# Reading substitutions in a nanobody against cytidine deaminase

The target is cytidine deaminase: MLCRKAEEALENAYCPYSKYRVGAAVMTGSGKVYTGCNIENSSYGASNCGERTAVFNAVSSGERNLTAIAVFTDIGNPPPFPCGICRQVLSEFCGGDTPVIVFDGEKSVYNLTLEELLPYSFELKSES

The starting nanobody, numbered sequentially along its chain, is: QVQLVESGGGLVQPGGSLRLSCAASGFTIEDNFMTWVRQAPGKGPEWIADIILEHSTNRDDSTKGRFTISRDNAKNTLYLQMTSLKPEDTALYYCTALVFGLPEDEGPRTYRGPGTQVTVSS

Predicted starting complex, target first:
């Protein structure tokens, strides 16, 4: 379900500049699944990755707690590991033990946690 | 309700072959993240291979090319085909499942079977 939704979301990708399509899905604490795809811009700073799009859909629908993430590309290398900005956005809504499934068109699959993707965290809050 | 039951282990000579099975109930194996793991006495767990949908990865270099993960969705069963077995492959083999989207909205959970023993000895 989660991973199949990520595959389906890829079909709507808007990526004329990179030609690297990414579909993503997030599961929330209510059990709902929200999807996204990458949406590129000619000014790359304005581009939006698939997983961030999925998070924004979930949050703008009233969700606050993510429990699983899946990210897919239909191209082989490289696998669609979330970028640093997207990792930071994800960490706002879920803990480091949250599963992140990354899979690609060369039939590879990776099961990681969010913490494994965040080699460095900025600590701004108390330890409570 | 979620249950994983492994079978197919046993005693085999070096160079031999076995196919392990992991029968799943309580969830659809195709839609969830499945893994084969082995653990030899006195050693930590070794993750062998993963599968979800049409995607699989062999994590363990020592079994790469000799062990193949697969599944039969109609039987809701995961397989590990092992060939060219060596004494070093002696271990308890078990499957795990990271199950998403249970009907109860509990979030993803990891489940593990009791395992099946594989012993490779001349």
């Amino acid at each position: 379900m989660l991973c199949r939704k990520a595959e389906e979301a890829l079909e709507n990708a808007y990526c004329p500049y990179s030609k690297y399509r990414v579909g993503a899905a997030v599961m929330t604490g209510s059990g709902k699944v929200y999807t996204g795809c990458n949406i590129e811009n000619s000014s790359y700073g304005a581009s939006n990755c698939g997983e961030r799009t999925a998070v924004f859909n979930a949050v703008s629908s009233g969700e606050r707690n993510l429990t699983a993430i899946a990210v897919f590309t239909d191209i082989g290398n490289p696998p669609p590991f979330p970028c640093g900005i997207c990792r930071q956005v994800l960490s706002e809504f879920c803990g480091g033990d949250t599963p992140v499934i990354v899979f690609d068109g060369e039939k590879s699959v990776y099961n990681l946690t969010l913490e494994e993707l965040l080699p460095y965290s900025f600590e701004l809050k108390s330890e409570s | 309700q979620v249950q994983l039951v492994e079978s197919g282990g046993g005693l085999v000579q070096p160079g031999g072959s076995l196919r392990l099975s992991c029968a799943a109930s309580g969830f659809t194996i195709e839609d969830n993240f499945m893994t084969w793991v082995r653990q030899a006495p006195g050693k930590g767990p070794e993750w062998i291979a993963d599968i979800i949908l049409e995607h699989s990865t062999n994590r363990d270099d020592s079994t790469k090319g000799r062990f193949t993960i697969s599944r039969d969705n109609a039987k809701n069963t995961l397989y590990l085909q092992m060939t060219s077995l060596k004494p070093e492959d002696t271990a308890l083999y078990y499957c795990t499942a990271l199950v998403f989207g249970l009907p109860e909205d509990e979030g993803p959970r990891t489940y593990r079977g009791p395992g099946t023993q594989v012993t490779v000895s001349s």

All structures and binding effects described here are computed, and experiments would be needed to confirm them.

## CDR2 and the surface around target E7

What happens when the binder's CDR2 takes H55→Y? The mutant ranks better and becomes the working design. Tyrosine keeps histidine's hydrogen bond to target E7 and its contacts with target F72 and F103. It gives up target K107 and a hydrogen bond to the D104 backbone, but now lies against E7, D104 and G105. The larger ring probably fills this partly aromatic site more fully.

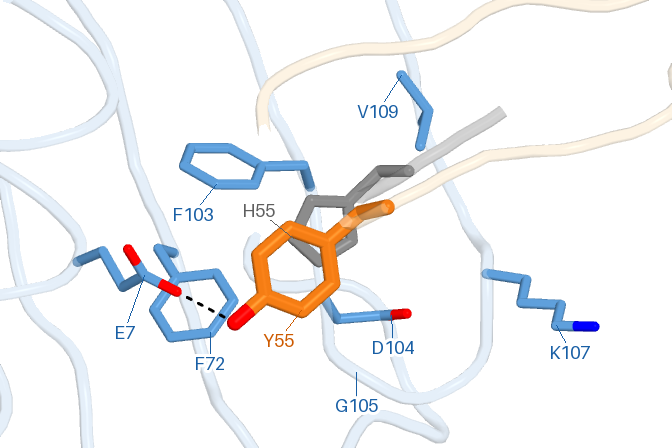
H55→Y, with the old side chain in gray, the new one in orange, and target residues including E7, F72 and F103 in blue. Dashes in these pictures mark polar contacts in a single prediction; the text follows the consensus of the predictions, so the two can differ.

How does Y55→K fare at the same spot? It ranks far worse, so tyrosine stays. Lysine could in principle pair with target E7, but the mutant cannot be placed reliably on the target, leaving no contacts to interpret. Loss of the ring is a plausible cause.

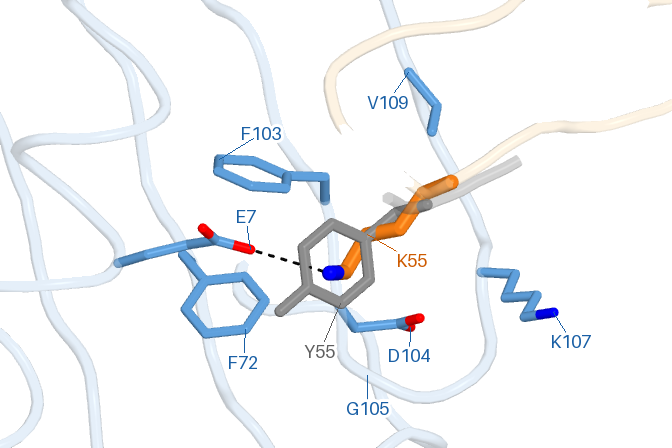
Y55→K beside target E7, F72 and F103.

What if Y55→H comes with F33→Y and M34→L in CDR1? The combination is predicted to be deleterious. Histidine still hydrogen-bonds to target E7 but covers less of the surrounding surface, binder Y33 loses target Y110, and neither residue at position 34 makes lasting contact. The result agrees with a preference for Y55, although no one substitution can be blamed.

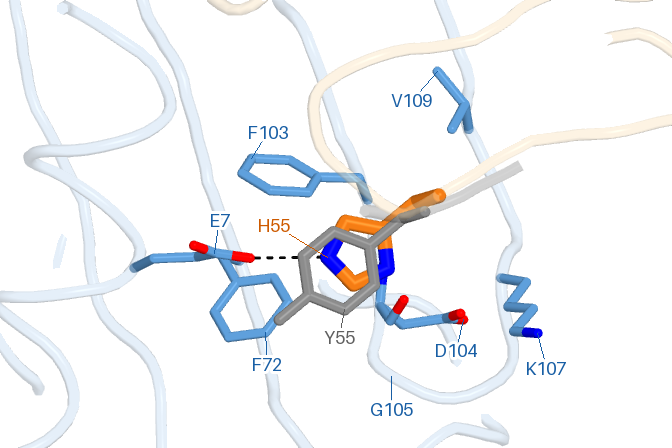
Y55→H among target E7, F72, F103 and D104.

## CDR3 at the edge of the site

What does E106→P do in CDR3? It gives a better predicted binder and joins the working design. Glutamate has no stable partner, whereas proline rests against target S30 and G31. Proline also restricts the backbone, which may hold the loop in a shape suited to this edge.

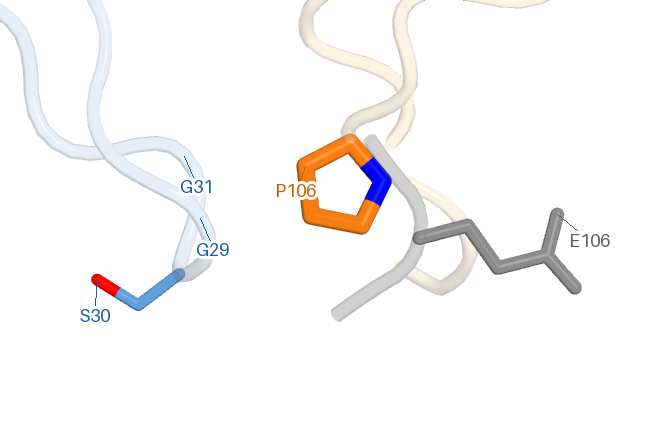
E106→P near target G29, S30 and G31, with the old binder laid onto the new pose.

## CDR2 and the target strand around V109

Does I52→V in CDR2 make a difference? It is predicted to be neutral, and isoleucine is retained. Valine, shorter by a carbon, still meets target C3 and F103 but no longer reaches V109. That contact seems dispensable when the side chain remains hydrophobic and similarly branched.

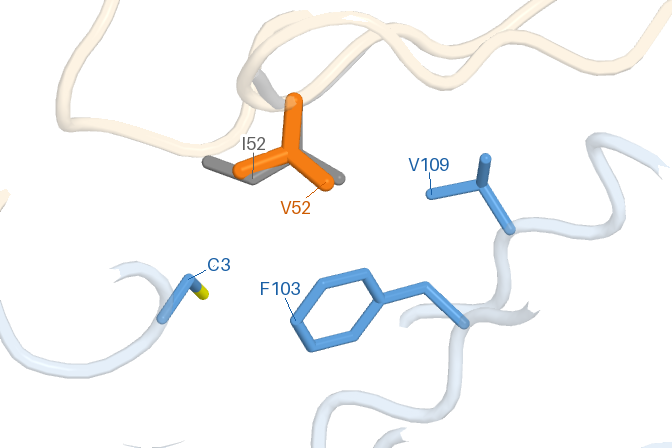
I52→V next to target C3, F103 and V109.

Further along CDR2, what comes of S56→P? This mutant ranks worse. Serine only grazes target K107 and V109, and proline grazes K107, but neighboring binder T57 loses its hydrogen bond to the target V109 backbone. Proline's rigid ring and missing amide hydrogen may disturb how the loop lines up with the strand.

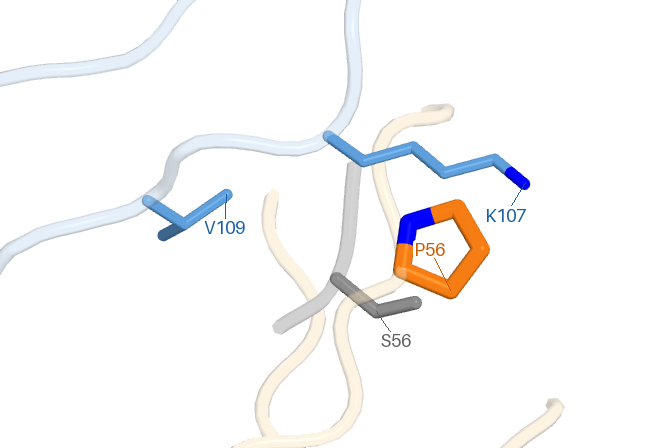
S56→P alongside target K107 and V109.

What follows from placing a serine in each CDR, with D31→S, T57→S and P108→S? The result is a much poorer predicted binder. Position 31 remains marginal, brushing target M1. Binder S57 keeps the hydrogen bond to the target backbone at V109 but loses the one at K107. Binder S108 exchanges proline's packing against target T67 and P99 for a hydrogen bond to the T67 backbone. Lost packing and looser loops could both contribute, but their effects cannot be separated.

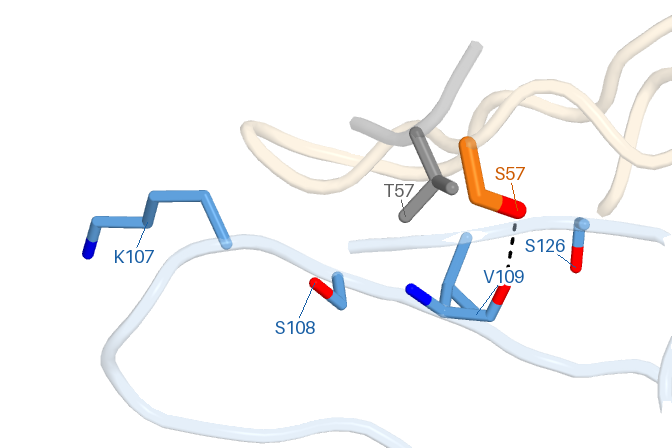
T57→S with target K107, S108 and V109.

How is the added methyl group of S56→T received? It is predicted to be deleterious, so serine remains. Threonine makes a backbone-to-backbone hydrogen bond with target K107, yet binder T57 loses its own bond to that residue. Binder I52 and Y55 also lose target F103 and G105, respectively. A local gain apparently comes at the expense of the surrounding loop.

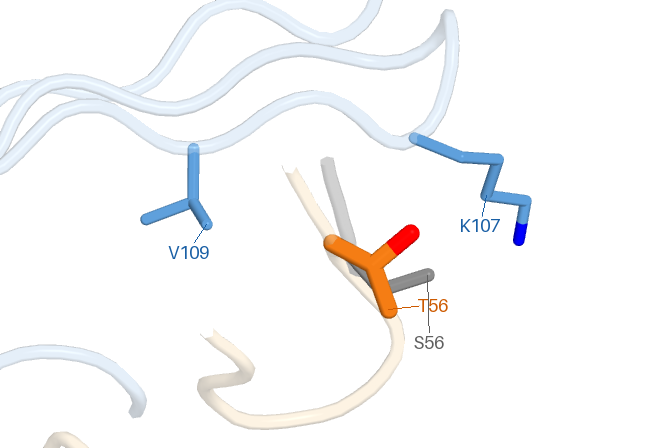
S56→T beside target K107 and V109.

Where do F33→L, Y55→H and T57→Y together leave the design? They rank far worse. Binder L33 retains only target N111 from phenylalanine's patch, and H55 lacks tyrosine's contacts with target D104 and G105. Binder Y57 spreads over target K107, S108 and V109 and bonds to the D104 backbone, but gives up threonine's hydrogen bonds to the strand. Any of these changes could contribute.

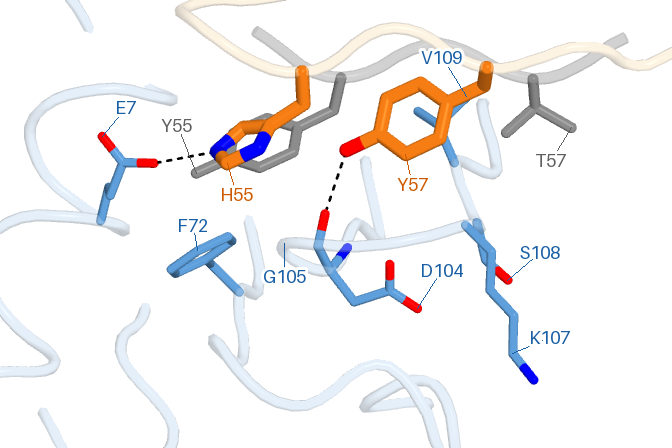
Y55→H and T57→Y with target E7, F72, D104, K107 and V109.

## CDR3, CDR1 and the patch around target I101

Does D105→Y in CDR3 change the ranking? The mutant ranks about the same and is not carried forward. Neither side chain engages the target steadily. Elsewhere, binder F100 gains target C3 while P106 loses target S30 and G31, shifts that may offset each other.

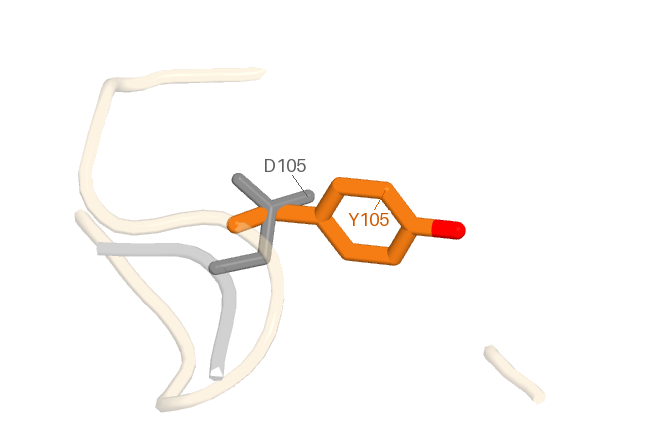
D105→Y, with no target residue close enough to be drawn.

What is the effect of F33→S alone? It is predicted to be strongly deleterious. Phenylalanine covers target I101, V109, Y110 and N111, while serine offers only a hydrogen bond to N111. Binder D50 also gains a bond to N111, but these polar contacts seem a poor exchange for covering a largely hydrophobic patch.

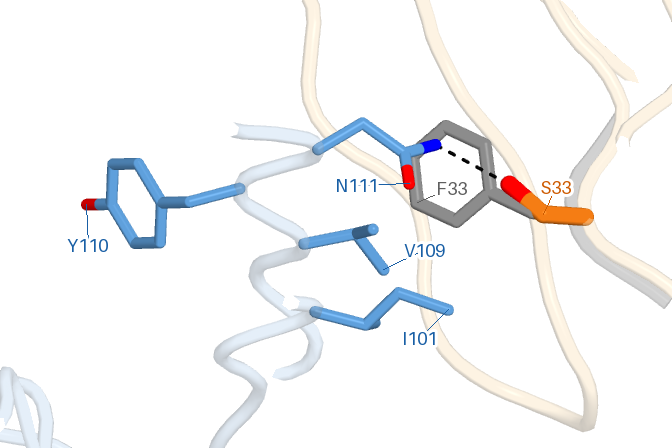
F33→S facing target I101, V109, Y110 and N111.

And if F33→L is combined with E54→D in CDR2 and D105→Y? This set is predicted to be beneficial, and all three enter the working design. Leucine keeps contact with target I101 and N111, and binder Y105 still has no steady partner. Binder E54 forms a salt bridge with target R4 but sits near the like charge of E7, whereas the shorter D54 leaves both and just brushes target K107. Binder D31 now pairs with target R4, and binder D50 hydrogen-bonds to target N111. Relief of charge repulsion is a reasonable explanation, though no mutant isolates it.

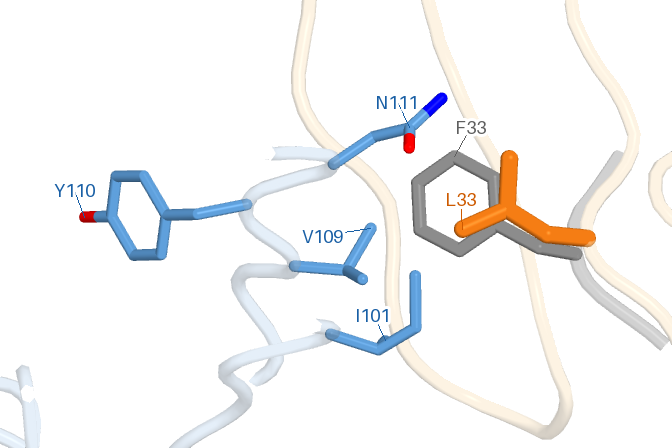
F33→L facing target I101, V109, Y110 and N111.

## Between the target's first helix and its strands

What happens when I52→L swaps one isomer for another? The mutant ranks far worse. Leucine touches the same target residues, C3 and V109, while binder L53 loses C3 and some contacts appear elsewhere. The contacts do not explain so large a drop, which may reflect the shifted branch point of the side chain.

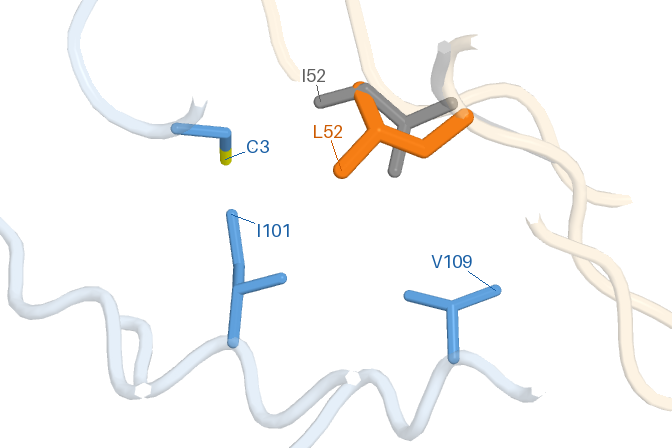
I52→L among target C3, I101 and V109.

How does Y55→H behave on its own in this background? It makes a poorer predicted binder. Histidine loses the hydrogen bond to target E7 and the contact with F72, lying instead against target F103, K107, S108 and V109. A new salt bridge from binder D54 to target K107 apparently does not compensate. Tyrosine is thus favored over histidine in both direct comparisons.

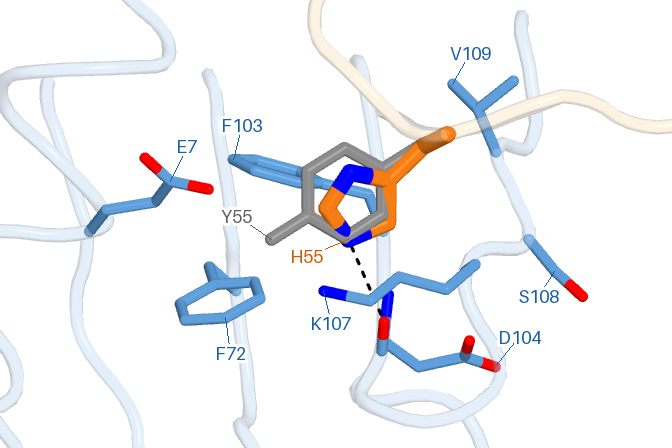
Y55→H with target E7, F72, F103 and K107.

What about a flexible side chain, through I52→M? The substitution is predicted to be strongly deleterious, even though methionine adds target I101 and F103 to C3 and V109. Contacts alone again fail to explain the result. Isoleucine and valine branch at the β-carbon, while leucine and methionine do not, so position 52 may need that compact shape near the backbone.

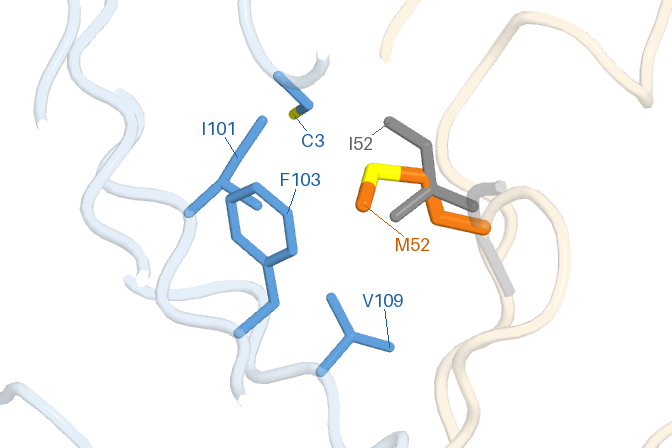
I52→M among target C3, I101, F103 and V109.

Next door in CDR2, how does L53→Y compare? It ranks worse. Both side chains lie against target C3 and R4, but with tyrosine present, binder E30 and D31 lose their salt bridges to R4. The bulkier ring may keep the arginine from its acidic partners.

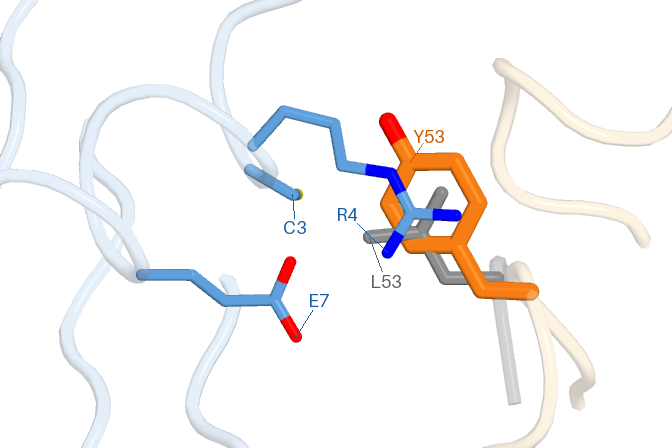
L53→Y beside target C3, R4 and E7.

What does proline do in T57→P? It yields a much poorer predicted binder. Threonine sits against target V109 and hydrogen-bonds to its backbone, whereas proline hardly reaches it. Binder D50 also loses its bond to target N111. Unable to donate a hydrogen bond, proline probably loosens the loop's attachment to the strand.

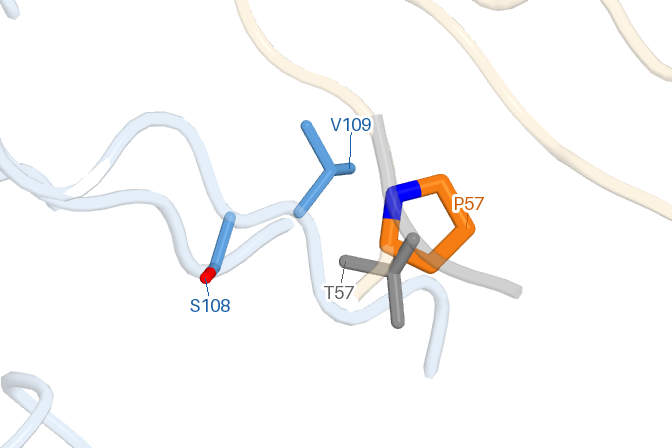
T57→P alongside target S108 and V109.

How does an aromatic ring fare in CDR1 with L33→Y? The mutant ranks worse, and leucine stays. Tyrosine keeps target N111 but trades I101 for V109, and the hydrogen bonds from binder D50 to target N111 and from binder S56 to target K107 disappear. Its length and polar tip may shift the fit along the strand.

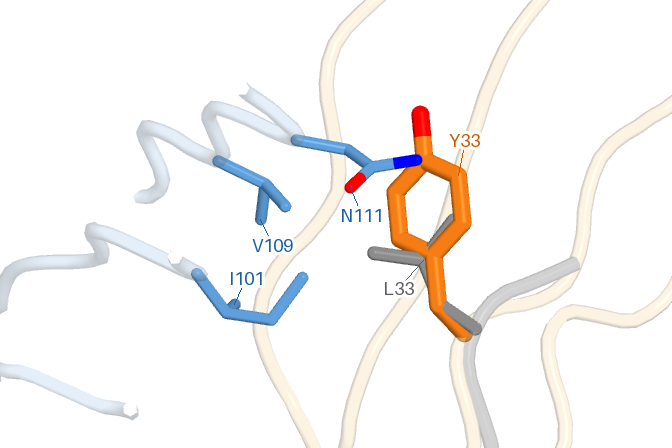
L33→Y facing target I101, V109 and N111.

## The interface as a whole

The best design overall carries F33→L, E54→D, H55→Y, D105→Y and E106→P. It ranks far better than the start, and its interface is predicted with confidence.

Its sequence is: QVQLVESGGGLVQPGGSLRLSCAASGFTIEDNLMTWVRQAPGKGPEWIADIILDYSTNRDDSTKGRFTISRDNAKNTLYLQMTSLKPEDTALYYCTALVFGLPEYPGPRTYRGPGTQVTVSS

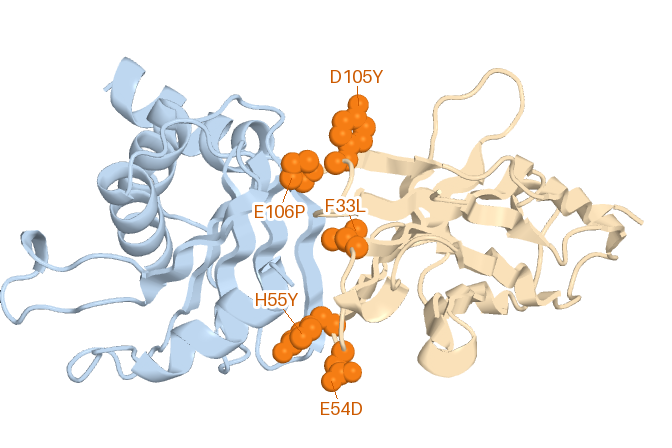
The whole final complex, with the target in pale blue, the binder in pale orange and the side chains that differ from the start as orange spheres.

The predictions favor a binder built around CDR2. Position 55 does best with tyrosine, which combines contact with target F72 and F103 with a hydrogen bond to E7. Position 52 suits a β-branched hydrophobic residue near target C3, position 53 prefers leucine to tyrosine, and binder S56 and T57 hydrogen-bond to the target backbone at K107 and V109.

Around this core, the favored design has a nonpolar side chain at 33 over target I101, acidic residues at 30 and 31 for target R4, and aspartate at 50 for target N111. In CDR3, L98, F100 and P108 cover target P99, L2, A68, I101 and T67, although none is varied alone. Proline is favored over glutamate at 106, even though its contacts do not persist in the final complex.

The predictions argue against lysine or histidine at 55, leucine or methionine at 52, serine or tyrosine at 33, threonine at 56, and proline at 56 or 57. They also caution against choosing a side chain simply because it touches more of this target, since its shape and its effect on neighboring contacts appear to matter as well.